# Mutating a minibinder against an NTF2 family protein

The target is a nuclear transport factor 2 family protein from Actinomycetota, possibly one domain of it. All structures and effects described here come from computer prediction, not from measurement.

Target sequence: MSEELQRIEEEWAAAVAASDVQAAGRILADDFVLTSSGGVSEHMPRDEWLAALTALDTRSLECADVYARELGDVAVVRARLRWEATMGDRDLSGEYLVADVFQRDGGRWKAAWRISTRLP

Starting design: MSEEEKRRAFLELAARFAEEVRRQFMEKFGGRGISPRVLEEALEIVLPEAIEMIREAVERGATAEDIEATLV

This is the structural model for those sequences.
């Protein structure tokens, strides 16, 4: 198990909870995308995703059940997220599963892809 | 739609999503100097995880209409 990748997932969740665009941006690769399993072919690129953080009212985002597998310079991480958040009148609160693909570059893990699914 | 029709449509969505994940994974990571063996191993982890995430949603009662685009 990679304690480093577990800490990074926790740091990512904390950055979202604080609406800290700079902290989140340091975790993301330049070509990061988020892919939603429910919106077929919907891919949100890095800068659009970061801009969305300022429109969200996140009260908490907890990261649990982190499981990481390192494959040299690539890693795949699964986590469960519990998110308490609204955006305007939309309630986004609930449980989410994510699968994240990281690539190590220059000694740092950068998130290049998140695949996300909201649980009922 | 009947319950069975909704389940079949959802499982078909999961299969299509898995094919899209495979295609995009290779397009996104194939030109980064990562060995083909590492890419294959990573894909063998990502694909089952993507399918399992949809499977867990279905087990909790989700239908294709219930699954929404996510922001996290």
């Amino acid at each position: 198990m990679s304690e480093e990748l577990q800490r990074i997932e926790e740091e990512w969740a904390a950055a979202v909870a604080a609406s800290d665009v700079q902290a989140a941006g340091r975790i993301l690769a330049d070509d990061f995308v988020l892919t939603s399993s429910g919106g077929v072919s919907e891919h949100m690129p890095r800068d659009e995703w970061l801009a969305a953080l300022t429109a969200l009212d996140t009260r908490s985002l907890e990261c649990a059940d982190v499981y990481a597998r390192e494959l040299g310079d690539v890693a795949v991480v699964r986590a469960r997220l519990r998110w308490e958040a609204t955006m305007g009148d939309r309630d986004l609160s609930g449980e989410y599963l994510v699968a994240d693909v990281f690539q190590r570059d220059g000694g740092r893990w950068k998130a290049a892809w998140r695949i996300s699914t909201r649980l009922p | 739609m009947s319950e069975e029709e909704k389940r079949r449509a959802f499982l078909e969505l999961a299969a299509r999503f898995a094919e899209e994940v495979r295609r995009q994974f290779m397009e996104k990571f194939g030109g980064r100097g990562i060995s083909p063996r590492v890419l294959e191993e990573a894909l063998e982890i990502v694909l089952p995880e993507a399918i399992e995430m949809i499977r867990e949603a279905v087990e909790r009662g989700a239908t294709a209409e219930d699954i929404e685009a996510t922001l996290v």

The 72-residue binder lays two helices across the target's strands. In helix 1, F17, V21, F25 and F29 cover a hydrophobic patch that includes target V101, W113 and I115. Helix 2 runs from target L71 past R78 and R80, with binder M53 lying over target L97 to A99. The binder's tail reaches target W49, W83 and Y96.

## 1. V38F

V38F leaves predicted binding about the same and is set aside. In helix 2, valine touches target L71 and V74, while phenylalanine keeps L71 and trades V74 for G72. The larger ring seems to shift the contact without improving it.

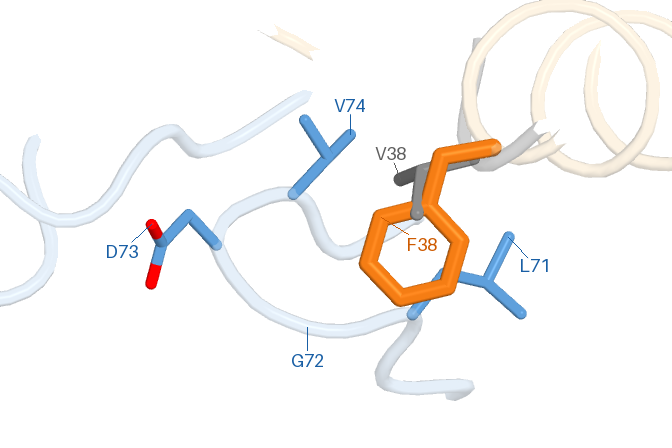
V38F beside target L71, G72 and V74, with the old side chain gray, the new one orange and target residues blue. In every panel, a dashed line is a polar contact in that particular model; the description keeps to bonds found in a majority of the models.

## 2. Q24R

Computed binding holds level with Q24R, so glutamine stays. Arginine still rests against target H43 and W113 from helix 1, but lacks glutamine's hydrogen bond to H43. That bond appears dispensable.

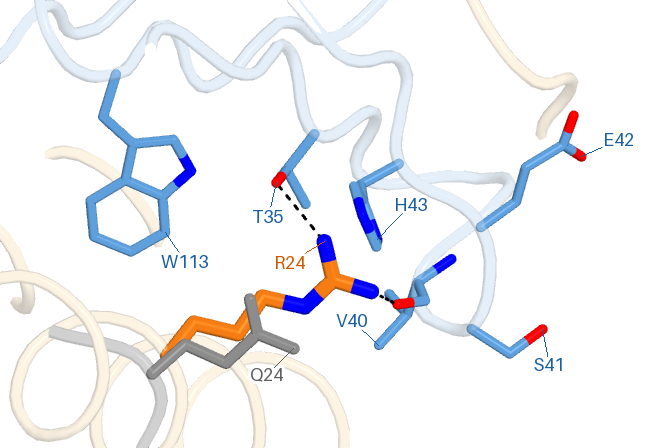
Q24R with target H43 and W113.

## 3. E56D

E56D is predicted to impair binding and is dropped. From helix 2, glutamate forms a salt bridge with target R80 and lies against L97 and L119. Aspartate, one methylene shorter, loses the bridge and only grazes the leucines, suggesting that reach matters as well as charge.

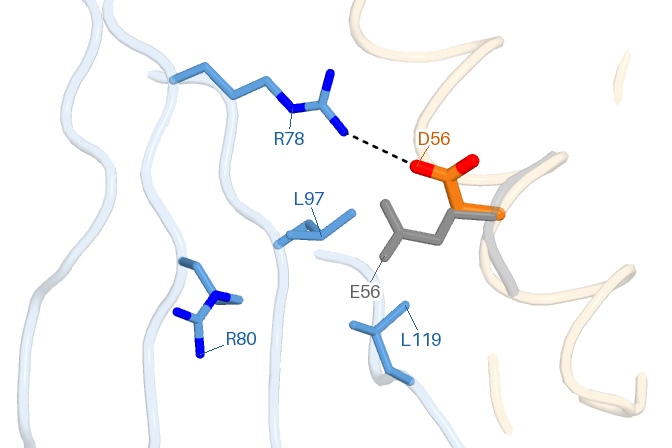
E56D with target R80, L97 and L119.

## 4. Q24M

Predicted affinity is higher with Q24M, which becomes the running best. Methionine keeps contact with target H43 and W113, and binder E20 now supplies a hydrogen bond to H43. A flexible, nonpolar side chain may suit these rings better than glutamine or arginine.

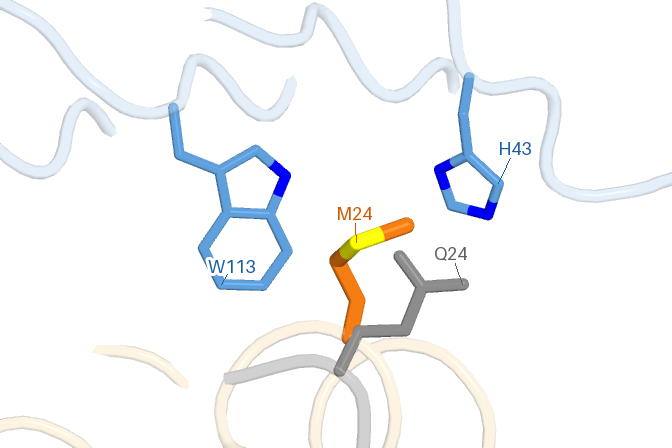
Q24M with target H43 and W113.

## 5. M53R

M53R is disfavored by the calculation, and methionine remains. Methionine spreads over target R78, L97, V98, A99, I115 and T117, whereas arginine touches only T117 and L119. A long, charged side chain probably cannot settle into this sheltered site near target R78.

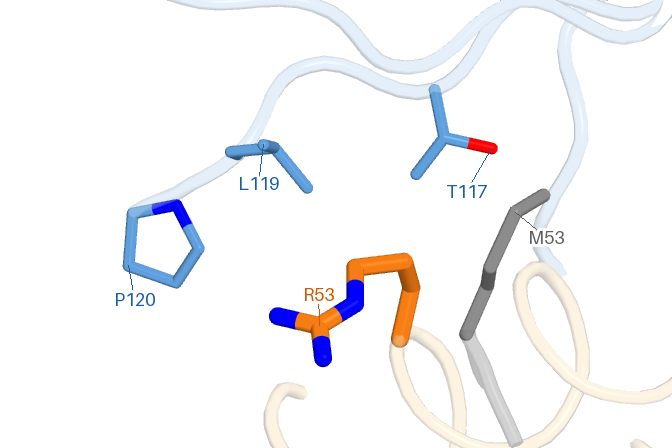
M53R with target T117, L119 and P120, the old binder laid onto the new pose.

## 6. I34L

Computed binding goes up with I34L, and it joins the running best. Both isomers touch target V74 from the loop between the helices. Far away, binder T70 gains a hydrogen bond to target S36 and loses contact with R118. The local contacts do not explain the gain.

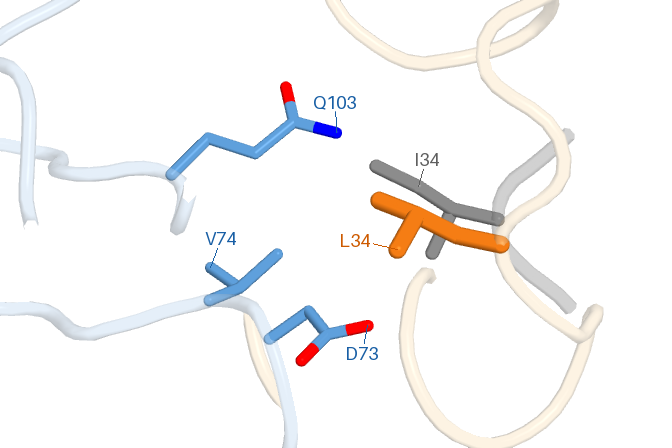
I34L with target D73, V74 and Q103.

## 7. I45V

I45V makes little predicted difference and is not kept. The smaller valine still meets target R69, L71 and V76 from helix 2, so isoleucine's extra carbon seems unnecessary. A salt bridge from binder E49 to target R69 disappears without evident cost.

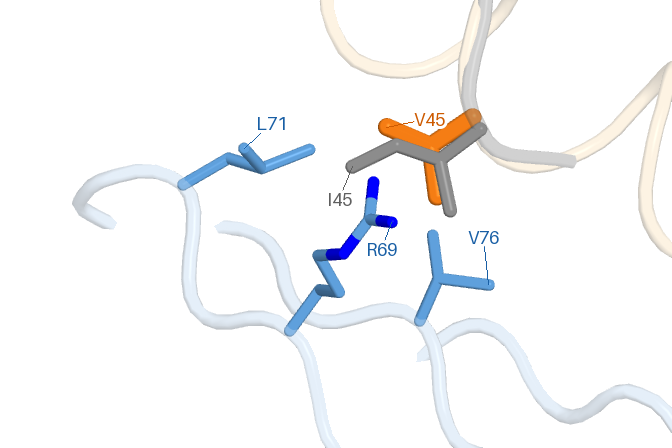
I45V with target R69, L71 and V76.

## 8. P48R

P48R is expected to help and is carried forward. Proline makes no lasting target contact, and arginine sits near target R69, a like charge that should repel it. The benefit may instead come from removing a proline from helix 2, since proline disrupts helical hydrogen bonding. Binder V46 also gains contact with target W113.

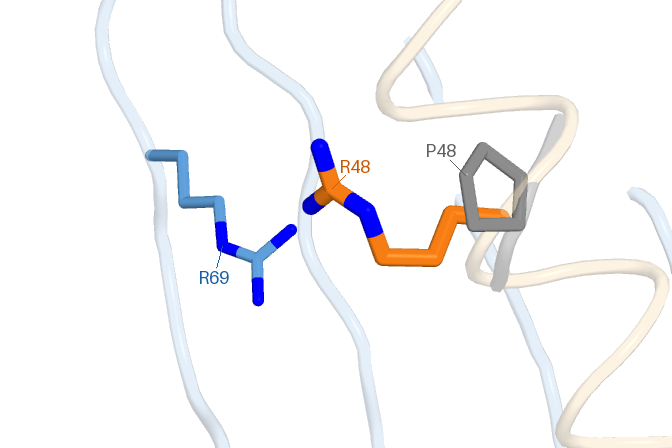
P48R with target R69.

## 9. L71P

Predicted affinity is essentially unchanged by L71P, so the binder's tail keeps its leucine. Proline preserves the backbone hydrogen bond to target W49 and contact with W83, while exchanging M44 and M87 for L56. Binder T70 loses its hydrogen bond to target S116 and binder E68 gains a salt bridge to target R90, changes that may offset each other.

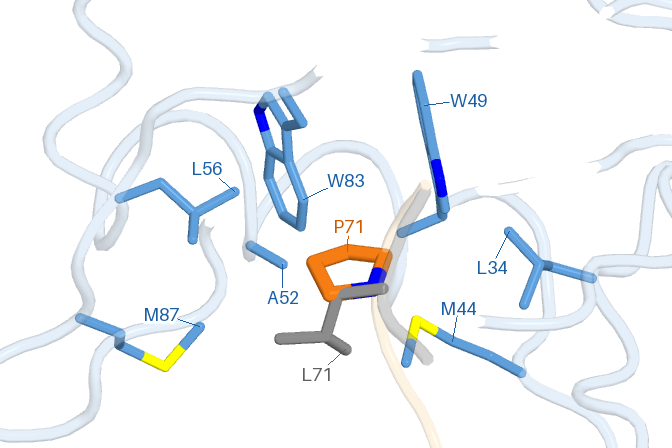
L71P with target M44, W49, L56, W83 and M87.

## 10. V72I

The calculation is indifferent to V72I, which is left out. At the binder's last position, both residues touch target W83 and Y96 and form a backbone hydrogen bond to S116. Isoleucine also reaches target V16 and L61, but binder L71 loses target W83, perhaps cancelling the benefit.

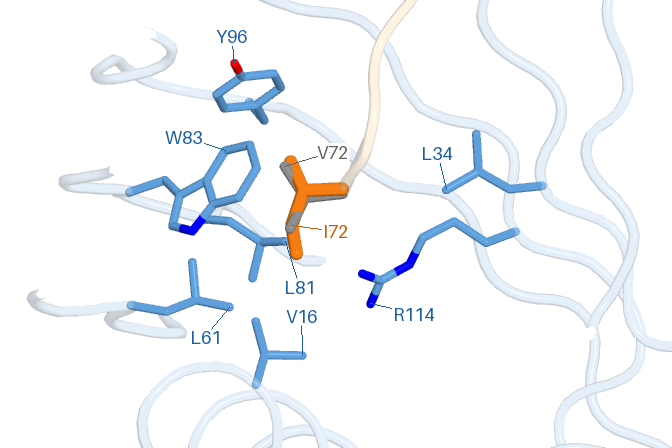
V72I with target V16, L61, W83 and Y96.

## 11. M53Q

M53Q is predicted to improve binding and enters the running best. Glutamine gives up methionine's contacts with target R78, V98 and A99, but hydrogen-bonds to the backbone of L97, I115 and T117 and to the T117 side chain. Its neutral amide can both donate and accept hydrogen bonds, apparently satisfying polar groups that methionine merely covers and arginine fails to engage.

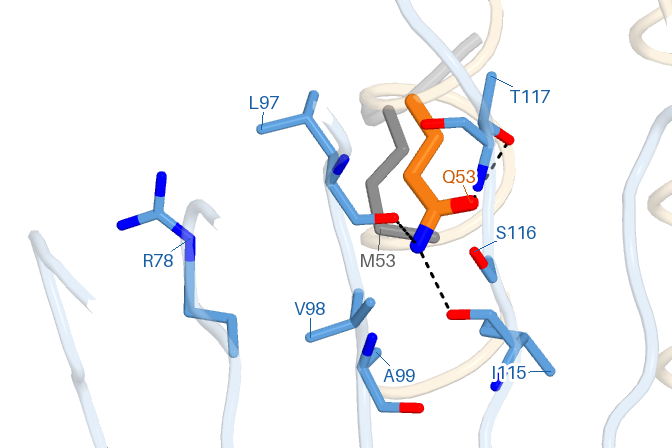
M53Q with target L97, I115, S116 and T117.

## 12. E49L

Computed binding goes down with E49L, and it is discarded. Like glutamate, leucine touches target R78 and A99 from helix 2, but it offers no negative charge to complement the arginine. Binder Q53, a turn away, also loses contact with target S116 and its hydrogen bond to the T117 backbone.

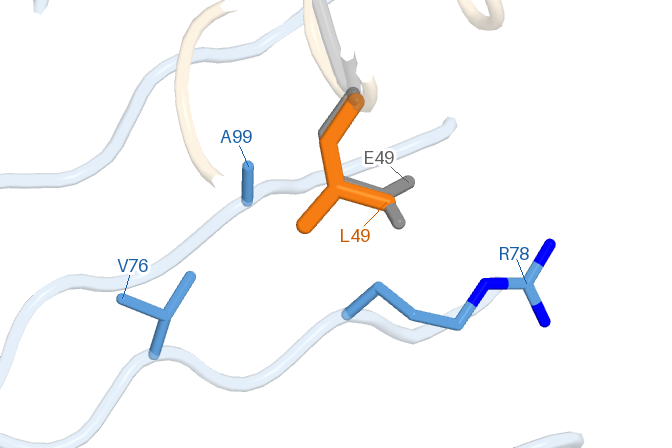
E49L with target V76, R78 and A99.

## 13. E49Q

E49Q is expected to hurt, so glutamate stays. Glutamine touches target R78 but loses A99, and binder Q53 shifts from target I115 and S116 toward V98 and A99. Since glutamine nearly matches glutamate in shape, the charge probably matters, even though E49 forms no salt bridge in the running best.

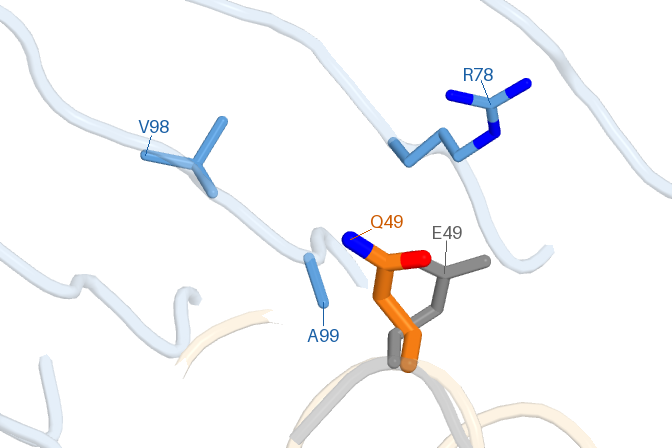
E49Q with target R78, V98 and A99.

## 14. F29V

Predicted affinity is lower with F29V, which is not adopted. At the end of helix 1, phenylalanine rests against target V101 and A112, while valine only brushes V74, V101 and Q103. The smaller side chain likely leaves this hydrophobic spot underfilled.

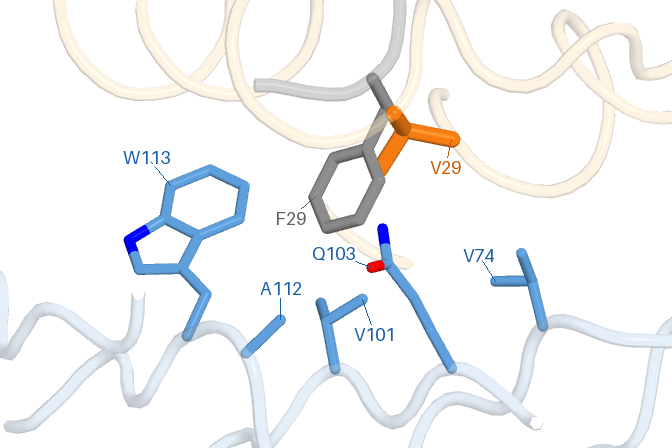
F29V with target V74, V101, Q103 and A112.

## 15. E41R

E41R has no appreciable effect on computed binding and is passed over. Either residue lies against target L71 from helix 2. With a nonpolar partner, the carbon stem presumably matters more than the charge at its tip.

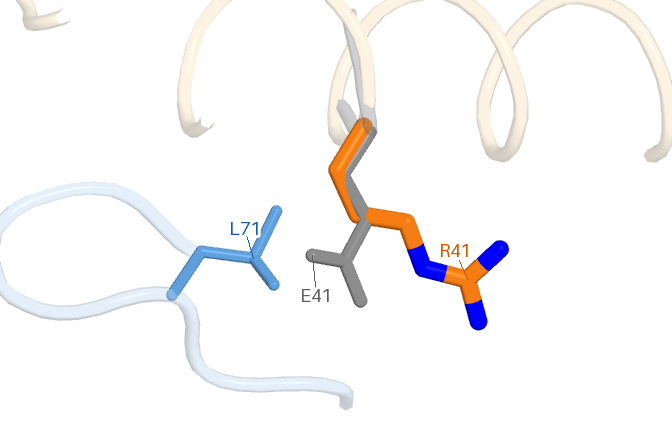
E41R with target L71.

## 16. E49K

E49K is strongly disfavored by the calculation and is dropped. Lysine brings a positive charge next to target R78 and loses A99, while binder Q53 again slips from target I115 and S116. Removing the negative charge is predicted to hurt and reversing it to hurt greatly, consistent with an electrostatic role.

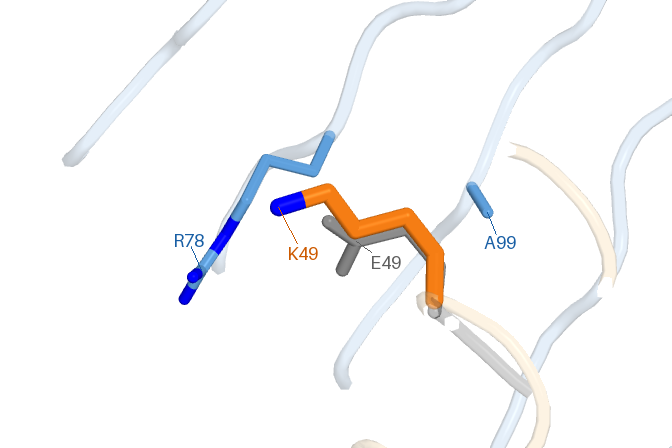
E49K with target R78 and A99.

## 17. E20M

E20M is predicted to impair binding, and the running best stands. From helix 1, glutamate touches target V40 and hydrogen-bonds to H43. Methionine touches T35 and H43 without that bond. With M24 already in the binder, E20 may be needed as the histidine's polar partner.

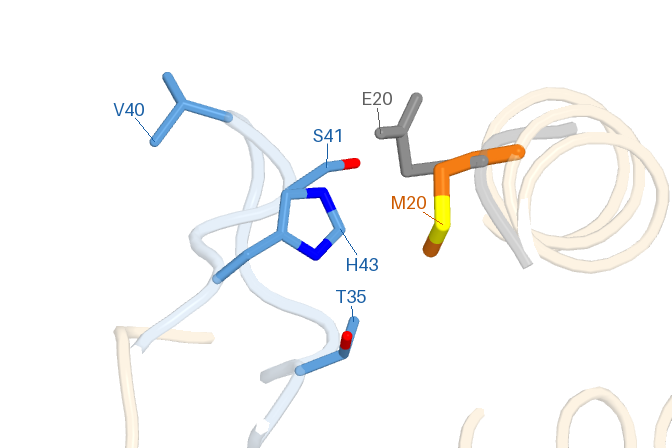
E20M with target T35, V40 and H43.

## 18. R23T

Computed binding falls with R23T, so arginine is retained. Arginine only skims target H43, and threonine makes no consistent target contact, which does little to explain the drop. Threonine's lower helix propensity might unsettle helix 1.

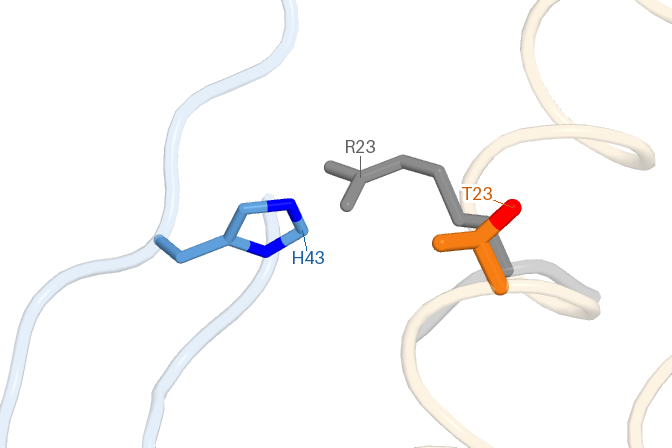
R23T with target H43.

## 19. A69T

A69T is predicted to be roughly neutral and is not taken up. Both residues make only glancing contact with target S36, G38 and G39 from the tail, so the added hydroxyl seems to find no partner.

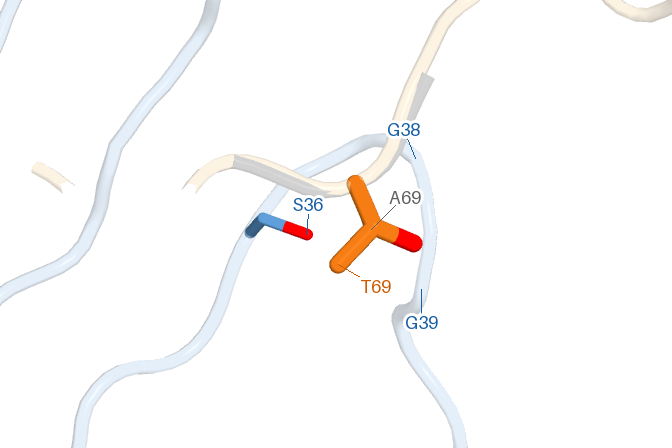
A69T with target S36, G38 and G39.

## The final design

The best design overall carries Q24M+I34L+P48R+M53Q. Its predicted binding is far better than that of the start, and its interface is modelled with confidence.

Final sequence: MSEEEKRRAFLELAARFAEEVRRMFMEKFGGRGLSPRVLEEALEIVLREAIEQIREAVERGATAEDIEATLV

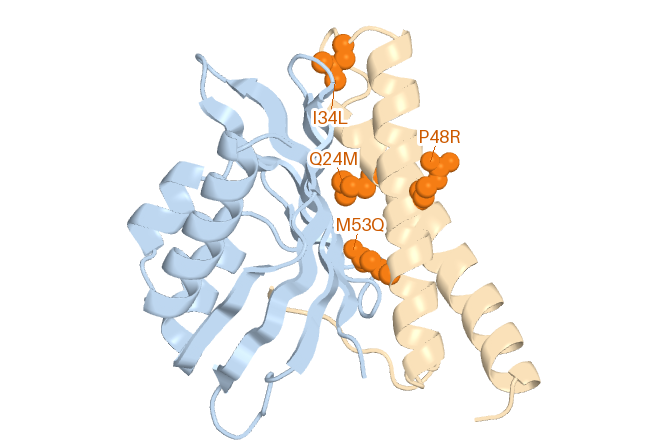
The whole final complex, with the target pale blue, the binder pale orange and the side chains that differ from the start as orange spheres.

## What this target wants

Along helix 1, the predictions favor hydrophobic cover for target V101, A112, W113 and I115. This comes from a large ring at binder position 29 and methionine at 24, alongside the untested F17, V21 and F25. Glutamate at binder position 20 provides a polar partner for target H43.

Along helix 2, they favor glutamine at binder position 53 to hydrogen-bond with the target's strands, flanked by glutamates at 49 and 56 facing target R78 and R80. They also prefer leucine at 34, arginine over proline at 48 and arginine over threonine at 23, for reasons the contacts leave uncertain.

The binder's tail adds backbone hydrogen bonds and nonpolar contacts around target W49, W83 and Y96. Binder positions 69, 71 and 72 tolerate the mutations tried, as do 38, 41 and 45.

The changes predicted to be worth avoiding in the binder are shortening F29 or E56, making E20 nonpolar, placing arginine at 53, neutralizing E49 and, above all, putting a positive charge at 49 beside target R78.